Designing a nanobody against a Microbacterium DUF3263 protein

How do you grip a surface where acidic and basic side chains sit beside a small nonpolar patch? Covering the patch is favorable, but burying nearby charges without partners is costly. That is the problem at this mostly helical site on a DUF3263 domain-containing protein from Microbacterium. Every structure and binding effect here is computed, and nothing has been measured.

Target sequence: MPKPTPAQLIDFEKTHWVHDGAKEEAIRRVLGLTPARYYVLLARAVADLEGIRHDALWAARIRRRTERERAA

Starting nanobody: EVQLQESGGGLVQAGGSLRLSCAASGRTFSIKSMGWFRQAPGKEREFVAEISWSSGNAYYADSVKGRFTISRDNAKNTVYLQMNSLKPEDTAVYYCAAYVRGGTISLYWGQGTQVTVSS

Computed backbone of the complex, before any changes:
Amino acid sequence: MPKPTPAQLIDFEKTHWVHDGAKEEAIRRVLGLTPARYYVLLARAVADLEGIRHDALWAARIRRRTERERAA
Amino acid sequence: EVQLQESGGGLVQAGGSLRLSCAASGRTFSIKSMGWFRQAPGKEREFVAEISWSSGNAYYADSVKGRFTISRDNAKNTVYLQMNSLKPEDTAVYYCAAYVRGGTISLYWGQGTQVTVSS
Repeated sequence: MPKPTPAQLIDFEKTHWVHDGAKEEAIRRVLGLTPARYYVLLARAVADLEGIRHDALWAARIRRRTERERAA
Repeated sequence: EVQLQESGGGLVQAGGSLRLSCAASGRTFSIKSMGWFRQAPGKEREFVAEISWSSGNAYYADSVKGRFTISRDNAKNTVYLQMNSLKPEDTAVYYCAAYVRGGTISLYWGQGTQVTVSS
């Protein structure tokens, strides 16, 4: 399967905000990725120009969540 | 919190083999998977292989299927990558990754080990 675009990754995260087993299964089924690979690509997407142009508000929200998790 | 120690990189001739190891240590945690990514100069870090900790299911990038084998030793929190039939295109820094919990912050990385395949 082709690699998801930054826009697709951000849109997927918007509808699967809470990490759980169902999200992990959906990542594999819908995107064709392992969860680890998904999060590597998502981190890139929210810092990438294409991702930010697609949805700057959600890209920033996803980055802020990562910062809060790192600080916790 | 989690430290990853890689070993086994080096210089090898095309057609040769290398075995990479990566041991996880640190605070008590529940590893979900471990794997390997690689980055050649001027390119994005790309997925190579990953193994589920509980099931042992392995996943590979198309470019390495049939040549690379990932395995694990749960008791030692160690993942291995057996790299056979190496090509110059496999030249890269190889990074160990551990996925311990959900979300972006739950990915831990090693410092990387250089693999150079000469023709």

Numbering is sequential along each chain, not by an antibody scheme. Edited residues are always the binder's, and the partners they touch are the target's. Each variant is built on, and compared with, the incumbent, meaning the best design so far.

The first variant makes W53L in CDR2 and S106K in CDR3. The start has no reliable pose, so the old contacts are unknown. The pair is predicted to be advantageous and becomes the incumbent. Lys106 lies against target His19 and Tyr39, while Leu53 finds no steady partner. Either the added reach or the removed bulk could help.

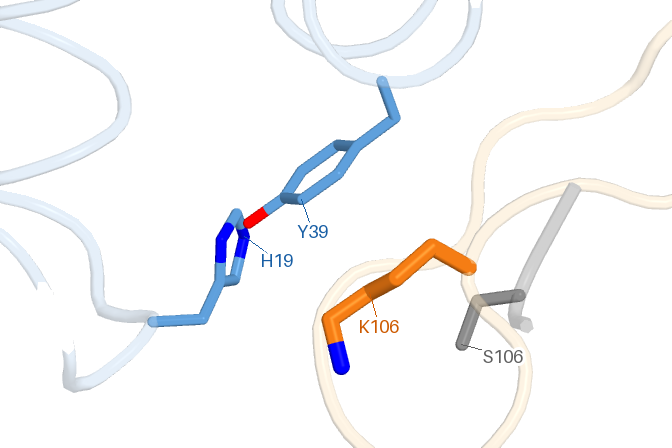
S106K beside target His19 and Tyr39, with the old side chain gray, the new one orange and target residues blue. Only one of the repeated predictions is pictured each time, with dashes for its possible hydrogen bonds; a bond that most other predictions lack is treated as absent in the text.

Next come S33D, Y59M and K106P. Ser33 in CDR1 grazes target Ala36, Tyr59 in CDR2 hydrogen-bonds to Arg28 and touches Thr34, and Lys106 meets His19 and Tyr39. These edits are predicted to be highly damaging, leaving no dependable pose. Proline may distort CDR3, though its effect is not isolated.

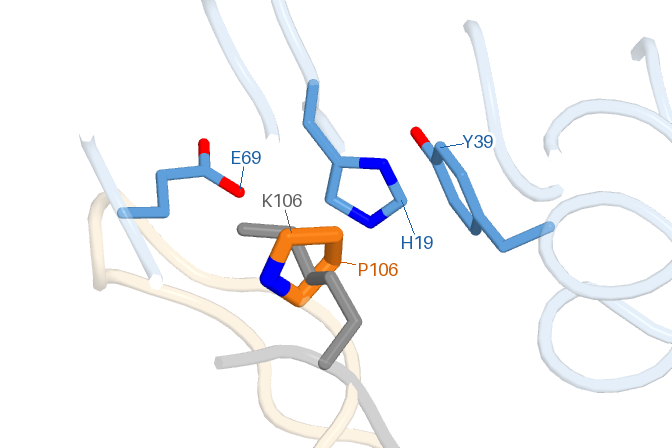
K106P with target His19, Tyr39 and Glu69.

Y99M and L107W both alter CDR3. Tyr99 hydrogen-bonds to target His19 and Glu24 and rests against Pro35, Ala36 and Tyr39; Leu107 covers Ala36, Tyr39 and Val40. The predicted effect is severely damaging, and the docking becomes uncertain. Methionine lacks the ring and hydroxyl, and tryptophan may crowd the helix.

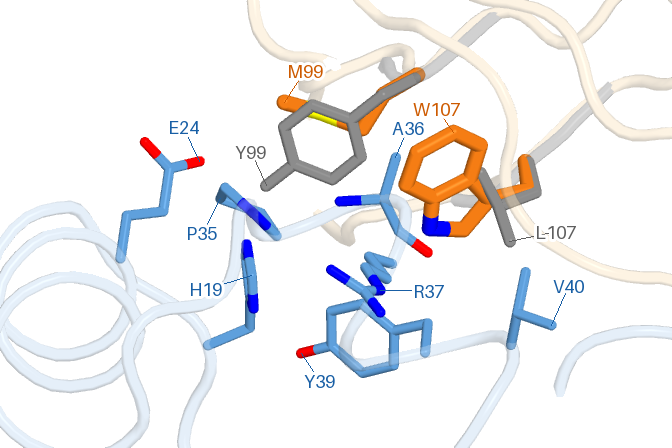
Y99M and L107W overlaid on the incumbent's pose, near target Glu24, Ala36 and Tyr39.

Another variant combines E50K, R101M and K106R. Glu50 in CDR2 hydrogen-bonds to target Thr34, Arg101 in CDR3 forms a salt bridge with Glu24, and Lys106 touches His19 and Tyr39. This is predicted to be very damaging, with no credible complex. Reversing one interface charge and removing another plausibly disrupts both polar links.

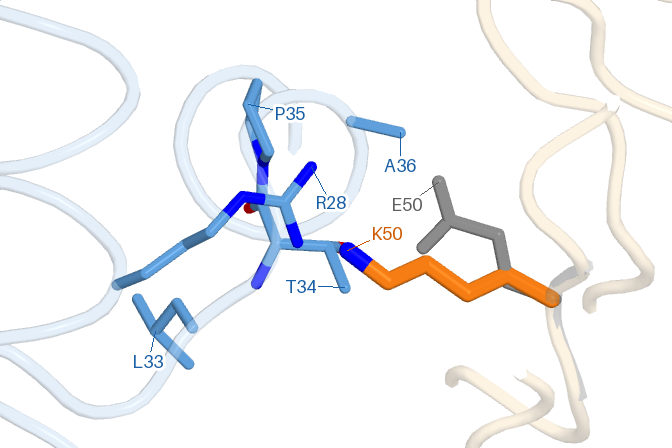
E50K overlaid on the incumbent's pose, near target Arg28, Thr34 and Ala36.

Y99F and L107F remove the hydroxyl from the residue bonding to target His19 and Glu24, and enlarge the one covering Ala36, Tyr39 and Val40. The pair is predicted to be strongly damaging. No clear pose survives, suggesting that the hydroxyl, the leucine's shape or both matter.

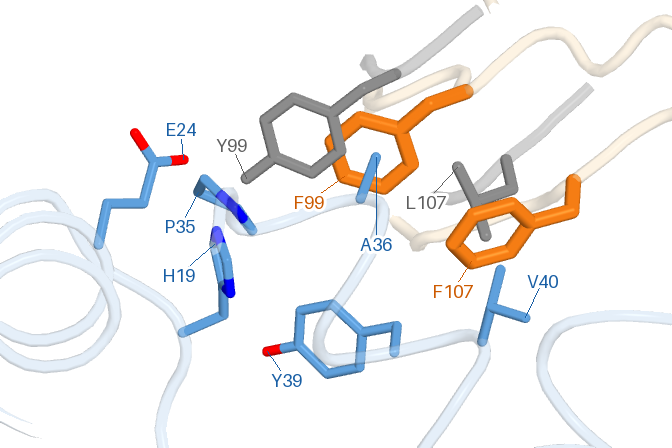
Y99F and L107F with target His19, Glu24, Tyr39 and Val40.

With S33D and R101E, acids replace the serine beside target Ala36 and the arginine paired with Glu24. The result is predicted to be highly damaging, and the binder cannot be placed reliably. Repulsion between binder Glu101 and target Glu24 is a likely contributor.

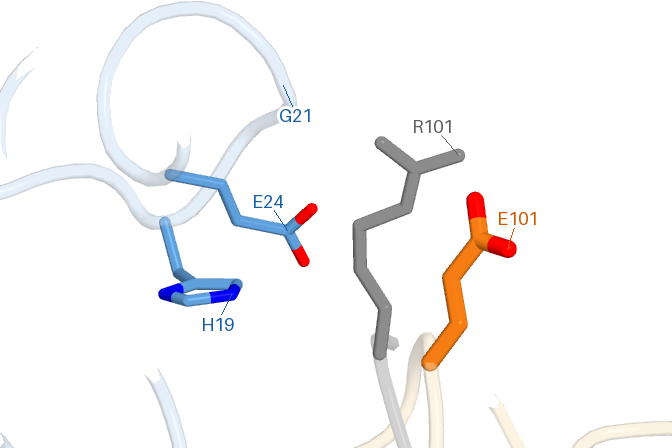
R101E overlaid on the incumbent's pose, near target His19, Gly21 and Glu24.

Y99N and R101M change two partners of target Glu24, one hydrogen-bonded and one salt-bridged. Together they are predicted to be severely damaging, with no settled pose. Asparagine probably cannot match tyrosine's reach, and methionine offers no charge.

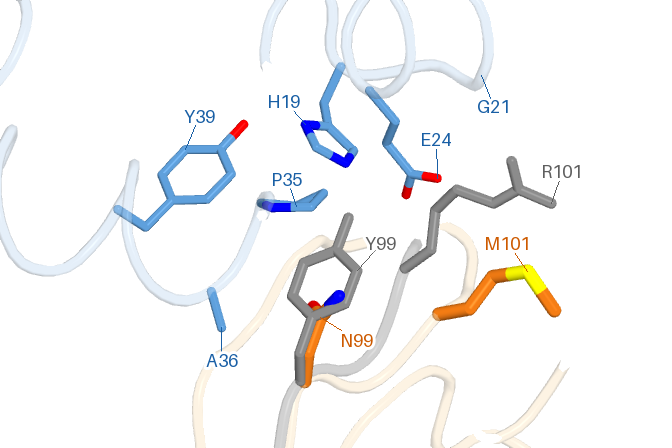
Y99N and R101M overlaid on the incumbent's pose, near target His19, Glu24 and Tyr39.

Y59D and K106R replace the tyrosine on target Arg28 and Thr34 and the lysine on His19 and Tyr39. This variant is predicted to be tolerated, with essentially no change, so the incumbent stays. Arg106 keeps the same partners, as suits another long cation. Asp59 has no steady contact, suggesting that Tyr59 is dispensable in this setting.

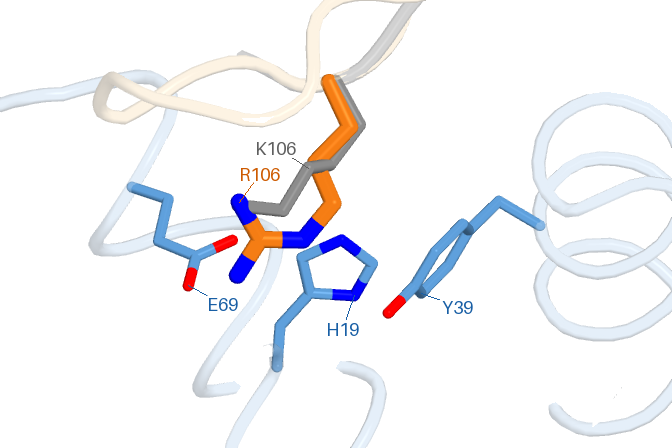
K106R with target His19, Tyr39 and Glu69.

F29S, S52N and G102S edit one position in each CDR, none in steady contact with the target. The trio is predicted to be highly advantageous and becomes the incumbent. The new residues make no steady contacts either, but the interface shifts. Binder framework Phe37 now meets target Ala36 and Arg37, and binder Phe47 meets Thr34. Meanwhile, binder Tyr99 loses its His19 hydrogen bond and Ala36 contact, and Lys106 leaves His19. Altered loop conformations may reseat the nanobody, but no single edit can take the credit.

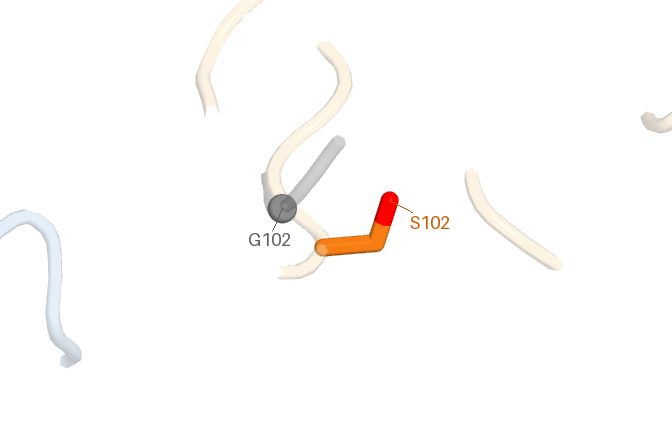
G102S, with no target residue close enough to draw.

On this background come Y59I and R101L. Tyr59 rests on target Arg28 and Thr34, while Arg101 touches His19 and Asp20 and pairs with Glu24. The edits are predicted to be very damaging, leaving no trustworthy pose. Leucine is probably a poor match for that acidic patch.

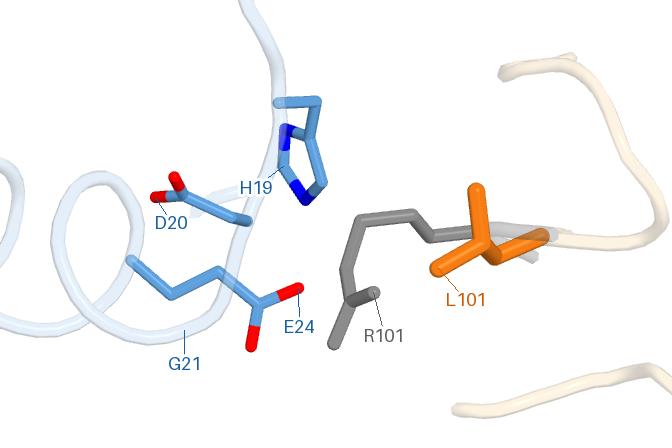
R101L with target His19, Asp20 and Glu24.

Y59Q, K106L and L107F follow. Tyr59 touches target Arg28 and Thr34, Lys106 now hydrogen-bonds to the Ala72 backbone, and Leu107 touches Ala36. The predicted effect is strongly damaging, with the docking unresolved. Leucine's side chain cannot donate that bond, and phenylalanine may fit poorly.

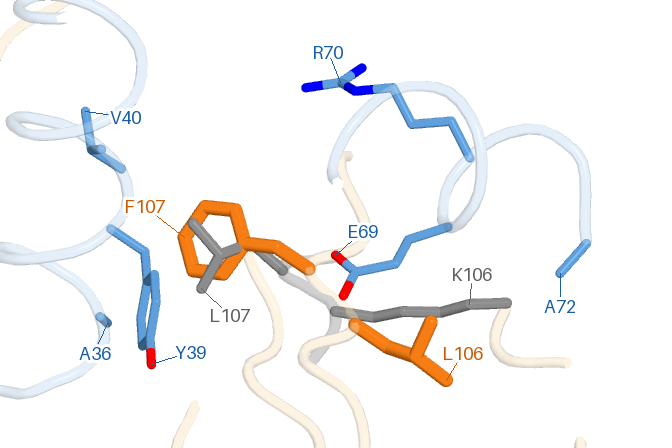
K106L and L107F with target Ala36, Tyr39 and Ala72.

R101I and I105R move an arginine along CDR3. Arg101 pairs with target Glu24, and Ile105 lies against His19 and Tyr39. The exchange is predicted to be highly damaging. Arg105 keeps those neighbors, hydrogen-bonds to Tyr39 and forms a salt bridge with Glu69, but sits near the positive target Arg65. Ile101 only grazes His19 and Glu24, and the newly gained framework contacts disappear, although binder Tyr99 regains its earlier ones. The new salt bridge apparently cannot repay the losses.

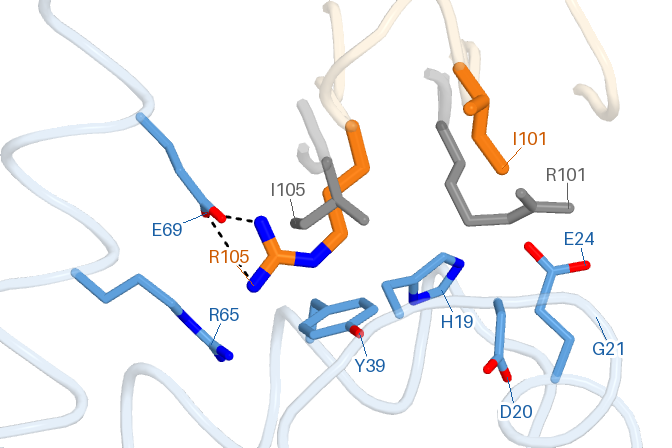
R101I and I105R with target Glu24, Tyr39, Arg65 and Glu69.

R101Y and I105H put rings in place of the arginine on target His19, Asp20 and Glu24 and the isoleucine on His19 and Tyr39. This is predicted to be severely damaging. Both rings keep those neighbors and binder Tyr99 recovers its earlier contacts, but the salt bridge and newly gained framework contacts go. Simply filling the space seems insufficient.

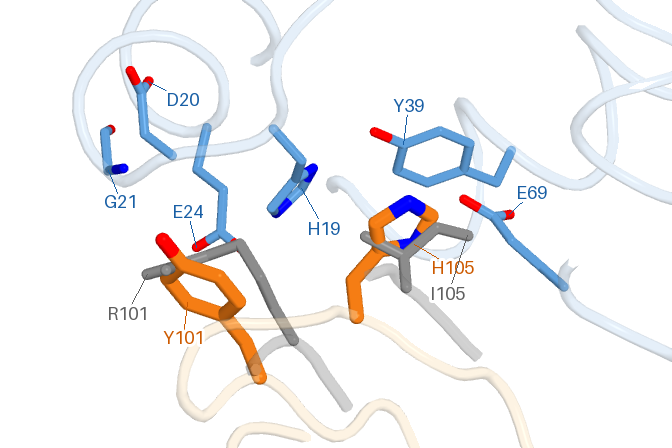
R101Y and I105H with target His19, Asp20, Glu24 and Tyr39.

Now consider E50N, Y59D and G103Y. Glu50 hydrogen-bonds to target Thr34 and the Ala36 backbone, Tyr59 touches Arg28 and Thr34, and Gly103 in CDR3 brushes His19. The set is predicted to be very damaging, without a convincing pose. Since Y59D is tolerated in an earlier variant, suspicion falls on the lost carboxylate or the bulk at 103, though the background differs.

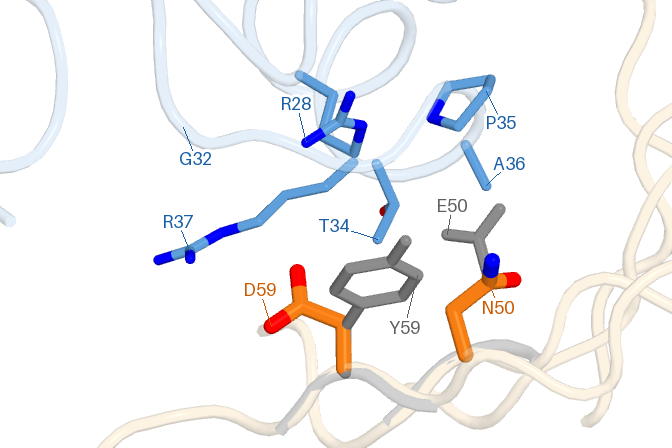
E50N and Y59D overlaid on the incumbent's pose, near target Arg28, Thr34 and Ala36.

E50I, R101Y and T104H alter the glutamate bonded to target Thr34 and Ala36, the arginine paired with Glu24, and a CDR3 threonine touching Glu69. They are predicted to be strongly damaging. No reliable complex emerges, plausibly because two polar anchors vanish together.

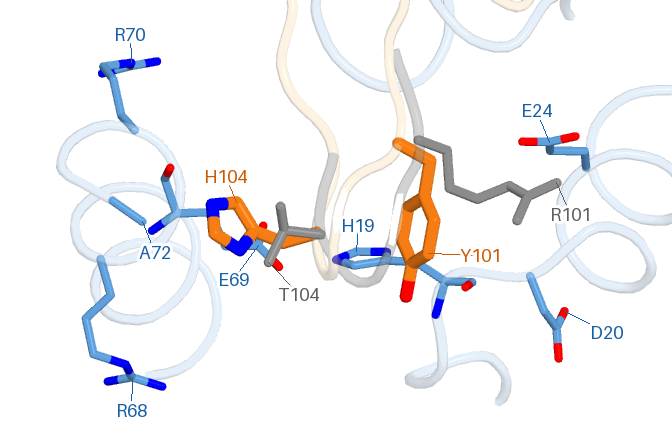
R101Y and T104H overlaid on the incumbent's pose, near target Asp20, Glu24 and Glu69.

Y59K, R101N and G103L replace the tyrosine on target Arg28 and Thr34, the arginine on Glu24, and the glycine beside His19. The predicted effect is highly damaging, with placement uncertain. The missing salt bridge could explain it, as could lysine near Arg28 or lost loop flexibility.

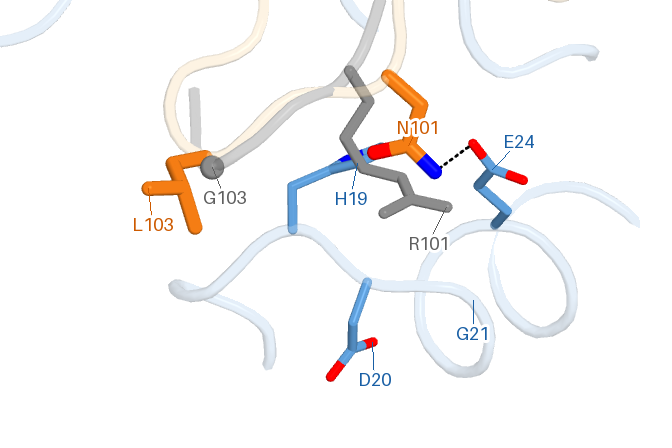
R101N and G103L with target His19, Asp20 and Glu24.

Y59H, Y99H and I105S shrink three side chains. Tyr59 touches target Arg28 and Thr34, Tyr99 bonds to Glu24 and rests on Pro35 and Tyr39, and Ile105 covers His19 and Tyr39. The variant is predicted to be severely damaging and has no dependable pose, perhaps through lost reach and nonpolar surface.

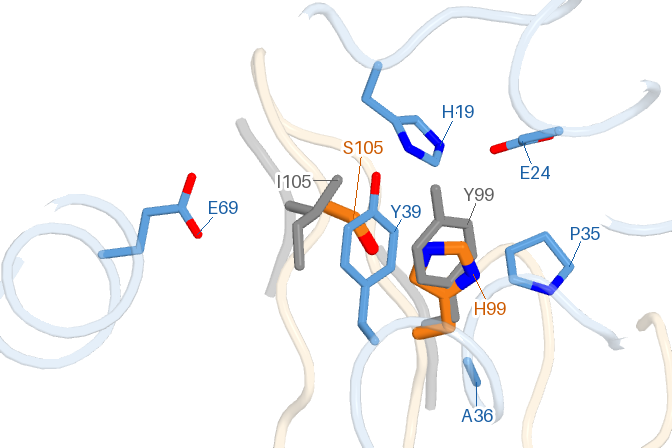
Y99H and I105S with target His19, Glu24, Pro35 and Tyr39.

Y59I and K106N change the tyrosine on target Arg28 and Thr34 and the lysine bonded to the Ala72 backbone. The pair is predicted to be very damaging. Ile59 only skims Thr34, while Asn106 touches His19 and Tyr39 and makes a backbone hydrogen bond to Glu69. Binder Ile105 and Leu107 gain contacts, but Phe37 leaves target Ala36, Phe47 leaves Thr34, and Glu50 loses its bond to the Ala36 backbone. Extra CDR3 contact apparently does not compensate.

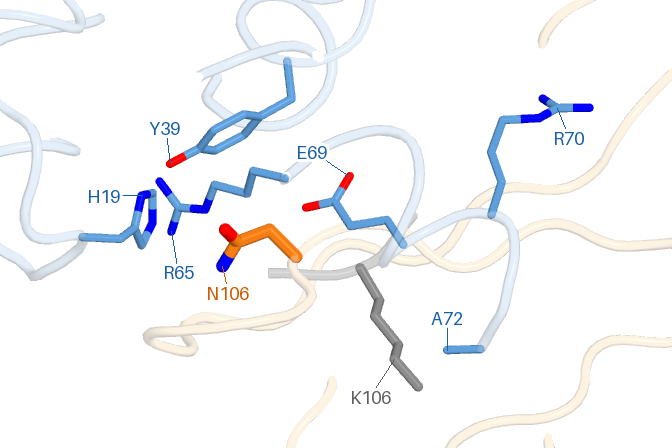
K106N with target His19, Tyr39, Glu69 and Ala72.

The best design overall carries F29S, S52N, W53L, G102S and S106K, a combination predicted to be highly advantageous over the start.

Final sequence: EVQLQESGGGLVQAGGSLRLSCAASGRTSSIKSMGWFRQAPGKEREFVAEINLSSGNAYYADSVKGRFTISRDNAKNTVYLQMNSLKPEDTAVYYCAAYVRSGTIKLYWGQGTQVTVSS

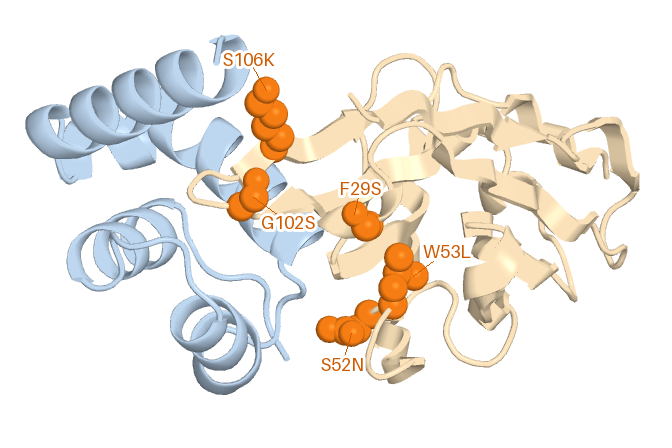
The final complex, with the target pale blue, the binder pale orange and side chains that differ from the start as orange spheres.

The predictions favor polar anchors around a closely fitted nonpolar patch. Binder Arg101 supplies a long cation and Tyr99 a hydroxyl-bearing ring, both engaging target Glu24, while binder Glu50 accepts hydrogen bonds from Thr34 and the Ala36 backbone. The binder's aliphatic Ile105 and Leu107 cover target His19, Tyr39 and Ala36, and position 106 seems to suit a long, basic side chain. Binder Tyr59 looks more negotiable.

The modelled interface also uses the unedited framework: Phe37, Phe47 and Trp109 cover target Thr34, Ala36, Arg37 and Val40, and binder Glu44 pairs with target Arg44. Because every variant combines edits, these preferences remain inferences. On balance, the predictions favor preserving that framework seating and exploring loop positions outside direct contact, while avoiding loss of charge at binder positions 50 and 101, replacement of Tyr99, and aromatic bulk at 107.